# Substitutions in a minibinder against an XRE-family regulator

The target was a bacterial transcriptional regulator of the XRE family, or possibly one domain of it. The site lay mainly on its N-terminal helices, where nonpolar side chains were flanked by polar and charged ones. The 81-residue binder faced it with helices 1 and 3.

Target sequence: MRKSISDSITKTVRDLNKSGLVDDITLRNIEKLCLPEVKDYSPKKITEIRKRFNLSQAALASVFNISTSTVQKWEQGNKKPTGASRKLLDIMERKGLEALM

Starting binder: MSKKEVFKALEKDLKRLMKEVKNIPFDPEEYREFRKYARELRRILKNPDKYSVEVAVEIFIKVVEAALEMLKRAEEREKNQ

Computed backbone of the complex, before any changes:
């Protein structure tokens, strides 16, 4: 589930809890369901996203403004994408390559 | 929160959940349960003078729980491919 929808639902349920309309147990259960597993891009998932847009590893690196070696390490499982790169992967996956250009 | 503010927030979230669920592969049984509660919530939100805030919130929680379980199971199916 996209982060923006999870954040909206969590905010709504928290507001309802503060108003006494949702008990604490229900709030915790919803928060647990809404917590992303930290949006973790597996090596396979990164390769799938890259190939979906017909990009070489070098081309993906150029779009993200990182080294080709970094992309290679992501797809080997030797390194995980970090903050900015995770956000760029999320944008590319949801909105397409054009949103980055 | 006023009743009007509550109903507006629930409607916003319902619309977003409906859109998100529509875009995933799902088990027909799971979708039927989600759709049942979503239709009930929509009926409640269209008739604010007939339903209490407490009833609306109760059904909203059922909608959210059904949608989140569907989305989580769909994500798990993708991981296992």

All structures and binding outcomes were computational predictions, and none was measured. Each trial modified the reference, meaning the best design up to that point, and was compared with it. Target residues are labelled as such; all others belong to the binder.

## The helix 1 face

Trial 1 was M1L+A9R+R16K. M1 lay against target D15 and hydrogen-bonded through its backbone to target S19. In helix 1, A9 grazed target T12, while R16 touched target I5 and hydrogen-bonded to target S4 and S8. With these substitutions, predicted binding held steady, and the reference was kept. R9 formed a salt bridge with target D15 but approached the like-charged target K11, and the bonds to target S4 and S19 disappeared. Gains and losses may have cancelled.

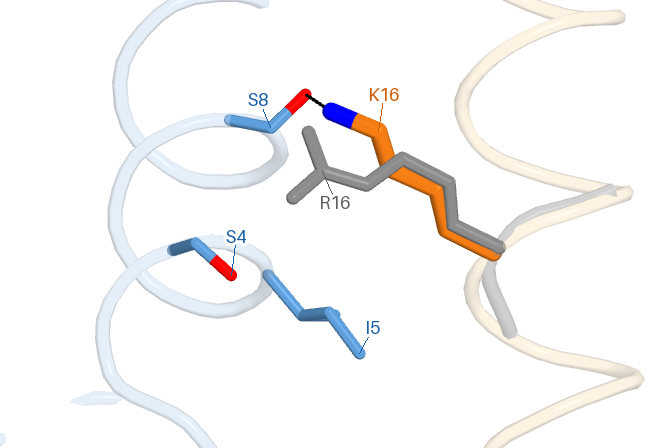
R16K beside target S4, I5 and S8, with the old side chain gray, the new one orange and target residues blue. The close-ups each come from a single predicted structure, whose polar contacts are dashed; only those that persist from model to model count as bonds in the text.

Trial 2 was D13P+E20I+I61S. D13 hydrogen-bonded to target S8 and T12 and touched target I9. E20 paired with target R2 and touched target I5, while I61, in helix 3, rested on target V22 and T26. Against the target, the variant was predicted to perform far worse than the reference. No reliable complex emerged. Helix distortion by proline, the loss of a charge pair and reduced nonpolar packing were all plausible causes.

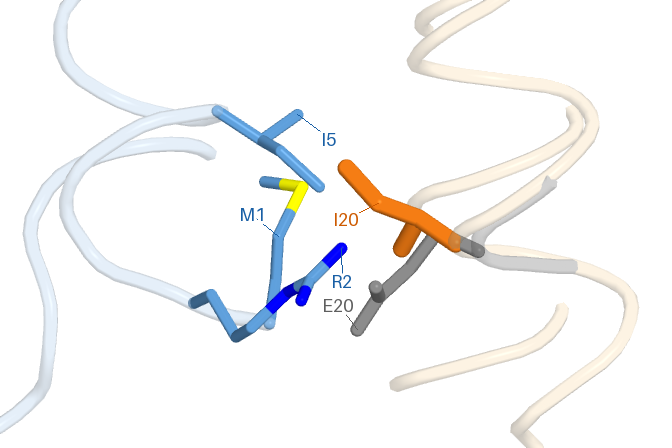
E20I near target M1, R2 and I5, with the variant overlaid on the earlier pose.

## The centre of the interface

Trial 3, D13Q+V64Y, replaced the hydrogen-bonding aspartate and a helix 3 valine that sat against target I9 and I30. The variant's predicted binding fell far short of the reference's. Its placement was uncertain. Glutamine may have been too long to reproduce the aspartate's bonds, or tyrosine too bulky for the valine's space.

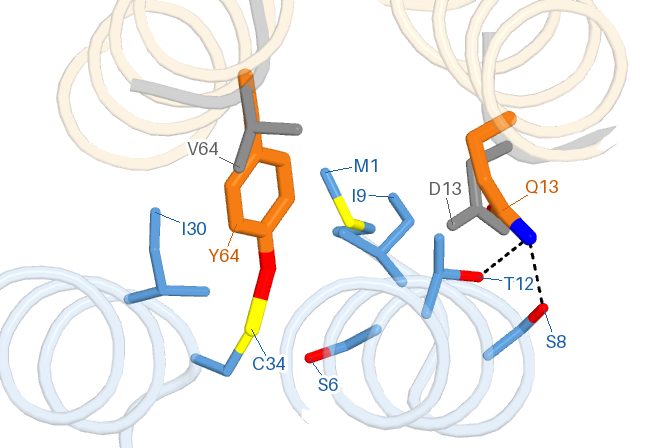
D13Q and V64Y with nearby target residues, including S8, I9, T12 and I30.

Trial 4 was F60L+E78Y, both in helix 3. F60 covered target T12 and L16, whereas E78 had no persistent contact. With the pair introduced, predicted affinity fell sharply. No dependable binding arrangement was found. Loss of the broad aromatic ring was the likelier cause, although it was not tested alone.

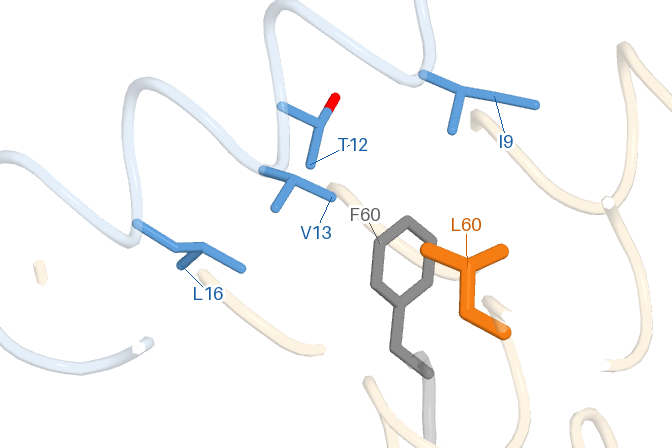
F60L beside target I9, T12, V13 and L16.

Trial 5 was E20R+V64A+L68A. It altered the partner of target R2, the valine on target I9 and I30, and a helix 3 leucine touching target M1, L33 and C34. Assessed against the target, the variant showed a large predicted loss in affinity. The modelled complex was unreliable. Arginine could have repelled target R2, and the alanines offered less nonpolar surface, but these effects could not be separated.

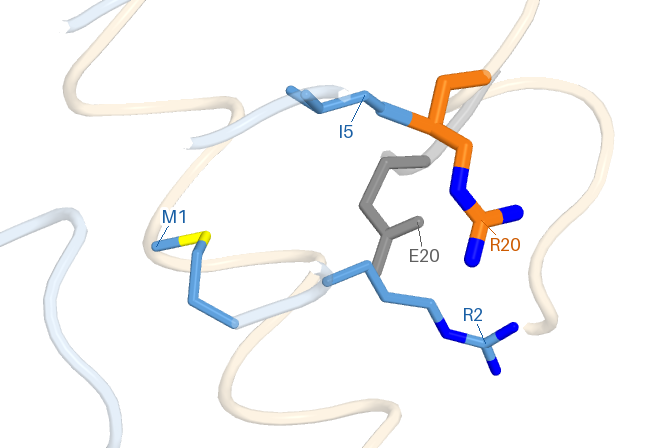
E20R near target M1, R2 and I5.

Trial 6, M1Q+D13A+L68K, changed the residues facing target D15, target S8 and T12, and target L33 and C34, respectively. When these substitutions entered the binder, predicted affinity dropped steeply. The binder could not be placed with confidence. Alanine lacked the aspartate's hydrogen-bonding group and lysine brought charge to a nonpolar patch, either of which might have sufficed.

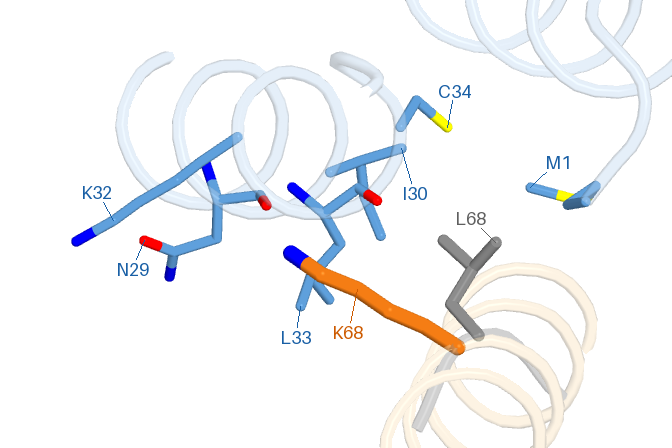
L68K near target M1, I30, L33 and C34, with the variant overlaid on the earlier pose.

## The flanks of the two helices

Trial 7 was V6L+E20S+E65W. V6, in helix 1, touched target L16; E20 paired with target R2; and E65, in helix 3, lay on target I30. With these substitutions, predicted binding weakened. L6 kept its partner and W65 spread across target N29, I30 and L33, but S20 only brushed target I5. L68 and L71 also left target M1. The lost salt bridge and looser hold on the target's N-terminus may have outweighed the added surface.

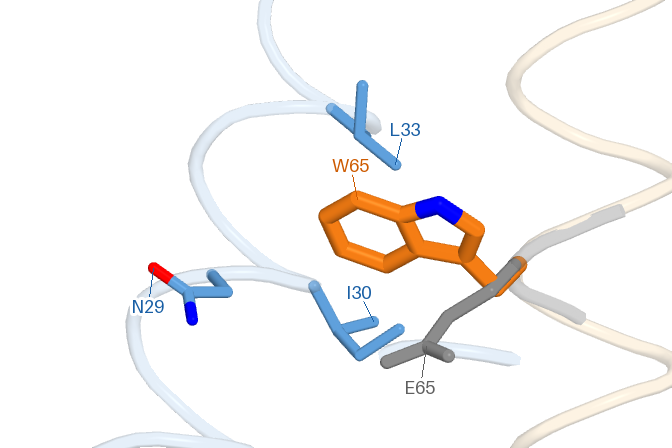
E65W beside target N29, I30 and L33.

Trial 8 was V6I+F60Y+E65I. The original residues touched target L16, target T12 and L16, and target I30, respectively. Against the target, this variant was predicted to perform better, and it became the reference. I6 and Y60 preserved their predecessors' contacts, I65 lightly touched target I30 and L33, and I61 additionally reached target I30, although the bond from M1 to target S19 was lost. Retaining an aromatic ring while removing a charge beside nonpolar residues may have helped, but no substitution could be credited individually.

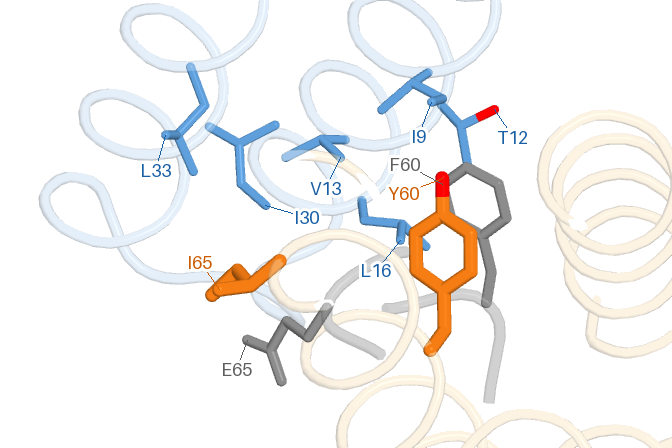
F60Y and E65I with target I9, T12, V13, L16, I30 and L33.

Trial 9 was K12R+R16H+E20L, all in helix 1. In the new reference, K12 grazed target S8, R16 touched target I5, and E20 lay against target R2 and I5. The variant's predicted binding underperformed that of the reference. R12 hydrogen-bonded to target T12, and H16 and L20 both touched target I5. Target R2 now met L71 and paired with E75, while target M1 lost L68 and L71. As in trial 7, removing E20 accompanied a rearrangement around the target's N-terminus, suggesting that the glutamate helped position it.

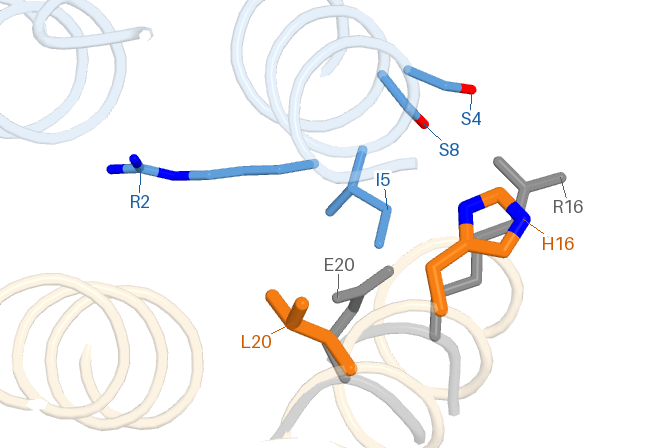
E20L and R16H near target R2, S4, I5 and S8.

Trial 10 was V57I+L71A+E75L, all in helix 3. V57 touched target L16 and L21, L71 touched target M1, and E75 had no stable partner in this comparison. With these introduced, predicted affinity held steady, and the reference remained. I57 and A71 kept the same partners, and L75 grazed target E37. L17 and E20 gained contact with target M1, whereas V53 and E54 left target L21 and Y60 left target L16. Packing appeared to have been redistributed without net benefit.

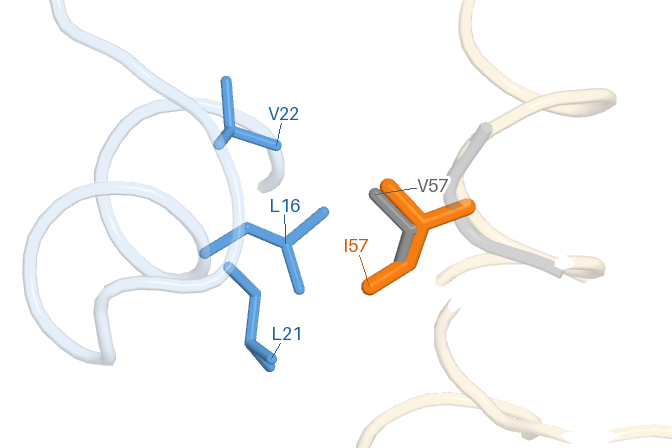
V57I beside target L16, L21 and V22.

Trial 11, K8R+M70L, changed residues in helices 1 and 3 that had no lasting target contact. The variant showed essentially no change in predicted affinity and was not adopted. Neither new side chain engaged the target, consistent with conservative changes outside the interface.

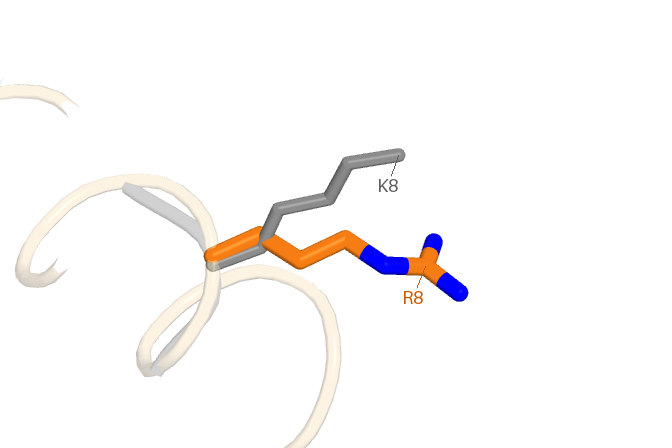
K8R, with no target residue close enough to be drawn.

## Helix 3 and its surroundings

Trial 12 was L10D+L68V. L10, in helix 1, lightly touched target T12 and L16, and L68 rested on target M1, L33 and C34. When the pair entered the binder, predicted affinity fell heavily. D10 made no stable contact, V68 failed to reach target C34, and V64 lost target I30. Valine was probably too short, although a charge replacing L10 could also have disturbed the binder's own packing.

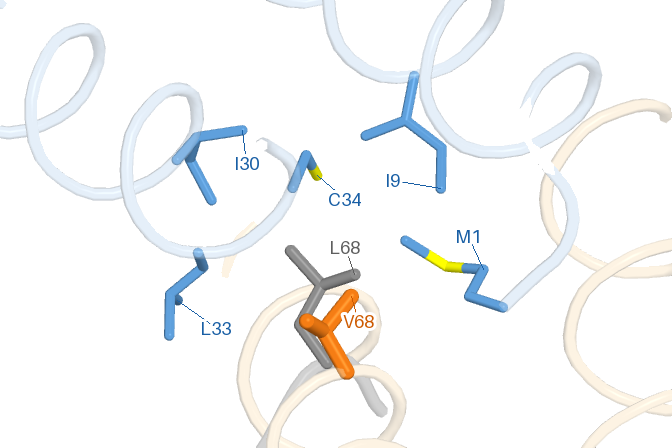
L68V among target M1, I9, I30, L33 and C34.

Trial 13 was I61Y+E69D+L71M. I61 touched target V22, T26 and I30, E69 grazed target L33, and L71 lay on target M1. With these substitutions, predicted binding weakened. M71 kept its partner, but Y61 lost target V22, D69 disengaged and V64 lost target I30. The ring may have fitted this patch less closely than a compact, branched side chain.

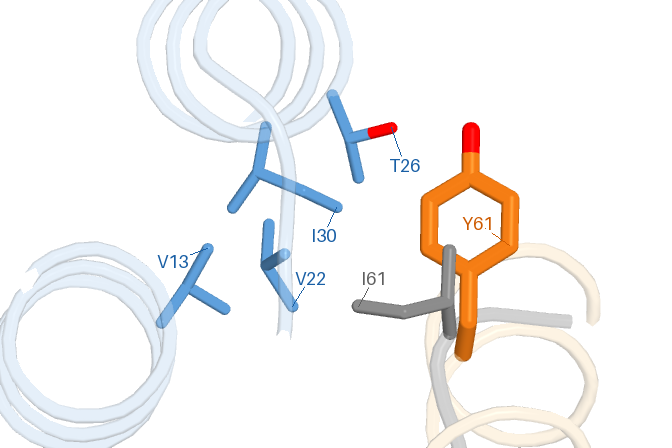
I61Y beside target V13, V22, T26 and I30.

Trial 14 was F26V+K79R. F26 sat in a loop without steady target contact, and K79, at the end of helix 3, only brushed target E37. Against the target, the variant was predicted to perform better, and it became the reference. V26 remained out of contact, while the backbone of R79 hydrogen-bonded to target R94. E20, I65 and E69 settled against target M1, I30 and L33, respectively. A small shift in the binder's seating might explain this, but the contacts did not identify the substitution responsible.

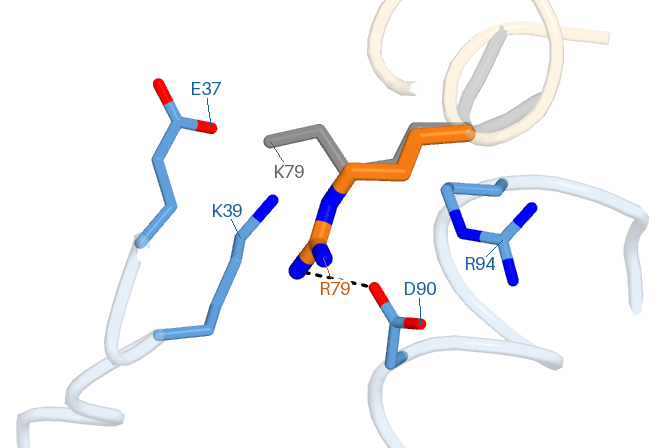
K79R near target E37, K39, D90 and R94, with the old binder overlaid on the new pose.

Trial 15 was L68W+E76A+R79F. L68 covered target M1, L33 and C34, E76 lay near the like-charged target E37, and R79 bonded to target R94. The variant's predicted binding trailed that of the reference. W68 kept the leucine's partners, added target S6 and hydrogen-bonded to the backbone of target L33. However, I61, V64 and E69 lost target V22, I30 and L33, respectively, and F79 merely grazed target T82. The large ring may have displaced its neighbours, which, with the lost bond, could have outweighed any relief of repulsion by A76.

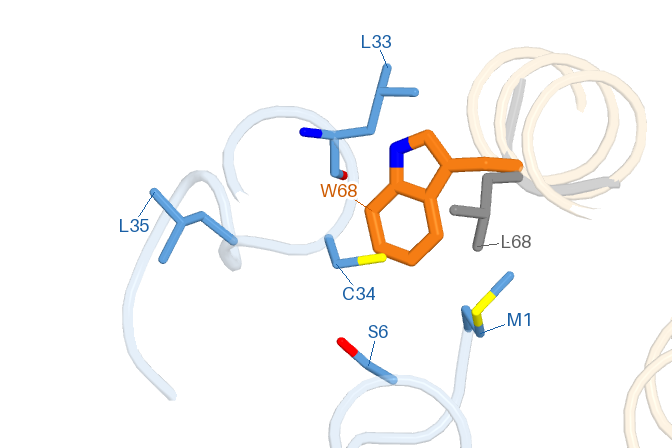
L68W near target M1, S6, L33, C34 and L35, with the old binder overlaid on the new pose.

Trial 16 was A9T+V57H. A9 grazed target T12, and V57 sat on target L16 and L21. With the pair introduced, predicted affinity fell. T9 rested on target T12, and H57 kept the valine's partners while hydrogen-bonding to the backbone of target L21. Yet M1, I6 and V53 lost target D15, L16 and L21, respectively. A polar ring probably suited these leucines less well than valine or isoleucine.

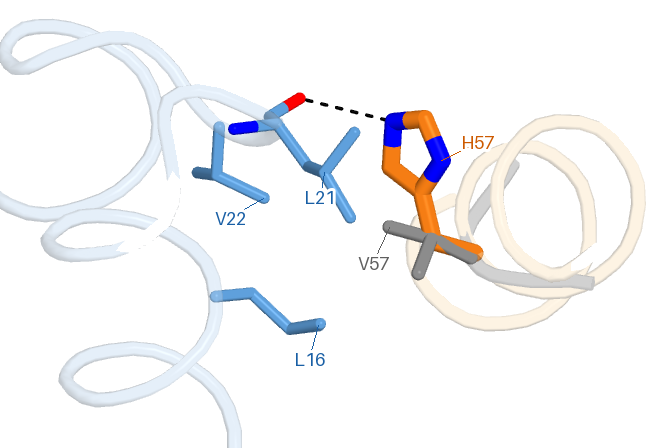
V57H beside target L16, L21 and V22.

## The shared face of helices 1 and 3

Trial 17 was R16L+K50G+V64A. R16 touched target I5, K50 lay in a loop without stable contact, and V64 met target I9 and I30. The variant showed no clear change in predicted affinity, so the reference stood. The leucine at position 16 grazed target I5 and S8, A64 grazed target I9 and I30, and G50 stayed out of contact. Tolerance of V64A here suggested that E20R or L68A had driven the loss in trial 5, although the backgrounds differed.

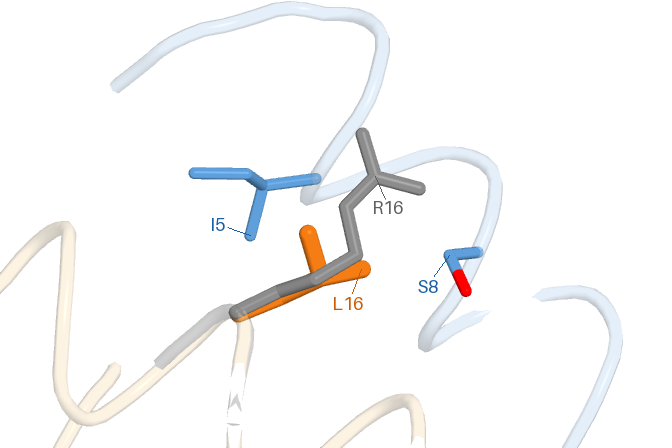
R16L near target I5 and S8, with the old binder overlaid on the new pose.

Trial 18 was K12L+Y60K+E75Y. K12 brushed target S8, Y60 covered target T12 and L16, and E75 hydrogen-bonded to the backbone of target M1. When these entered the binder, predicted affinity dropped sharply. No trustworthy complex was obtained. Since E75L had been tolerated and F60L had accompanied a similar loss, removal of the aromatic ring was the leading suspect.

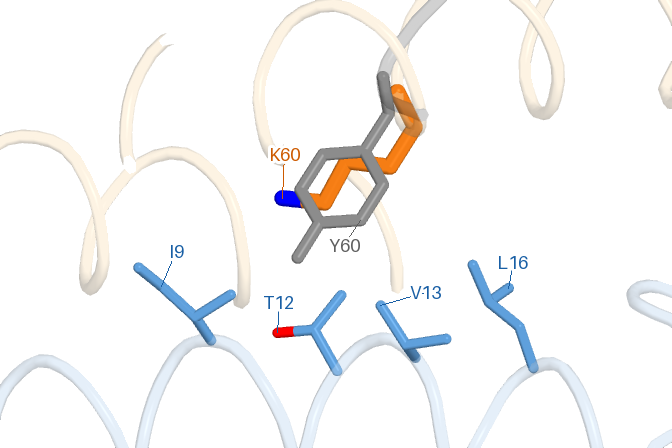
Y60K beside target I9, T12, V13 and L16.

Trial 19 was D13S+L71R. D13 bonded to target S8 and T12 and touched target I9, while L71 lay on target M1. With these substitutions, predicted binding weakened greatly. S13 touched target T12 without the former hydrogen bonds. R71 left target M1 and bonded to target S6 and the backbones of target L33 and C34, while I6 and R16 lost target L16 and I5, respectively. The new bonds apparently could not offset the lost aspartate and altered packing.

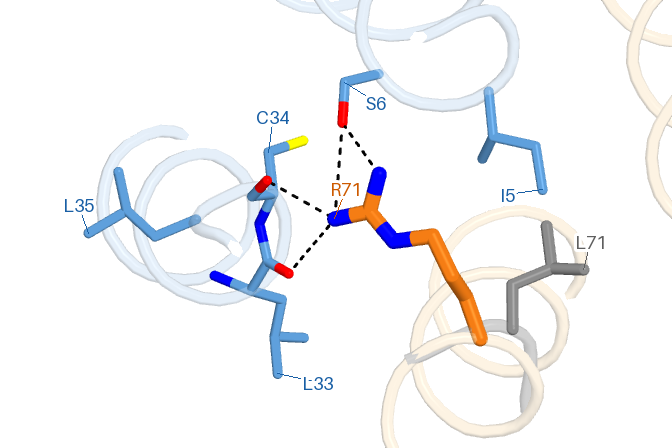
L71R near target I5, S6, L33, C34 and L35, with the old binder overlaid on the new pose.

## The interface as a whole

The best design came from trial 14 and carried V6I+F26V+F60Y+E65I+K79R. It was predicted to bind better than the starting design, with a confidently modelled interface.

Final binder: MSKKEIFKALEKDLKRLMKEVKNIPVDPEEYREFRKYARELRRILKNPDKYSVEVAVEIYIKVVIAALEMLKRAEERERNQ

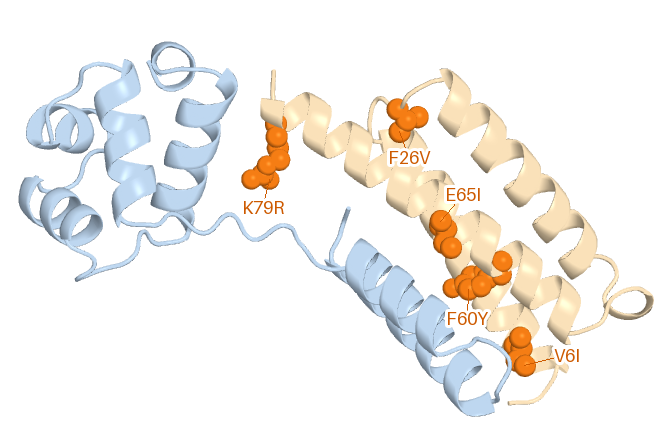
The final complex, with the target pale blue, the binder pale orange and side chains differing from the start as orange spheres.

The predictions favored a nonpolar helix 3 face: an aromatic residue at position 60 over target T12 and L16, leucine at 68 against target M1, L33 and C34, isoleucine at 61, and valine or isoleucine at 57. On helix 1, they favored aspartate at 13 for target S8 and T12, and glutamate at 20 beside target R2. Every variant replacing D13, E20, I61 or L68 fared worse, although each also carried other substitutions. Positions 16, 64 and 71 tolerated some smaller side chains.

The predictions argued against charge at 60 or 68, shortening 68, and bulky rings at 57, 61, 64 or 68. Extra hydrogen bonds did not bring a predicted gain when the surrounding nonpolar packing was lost.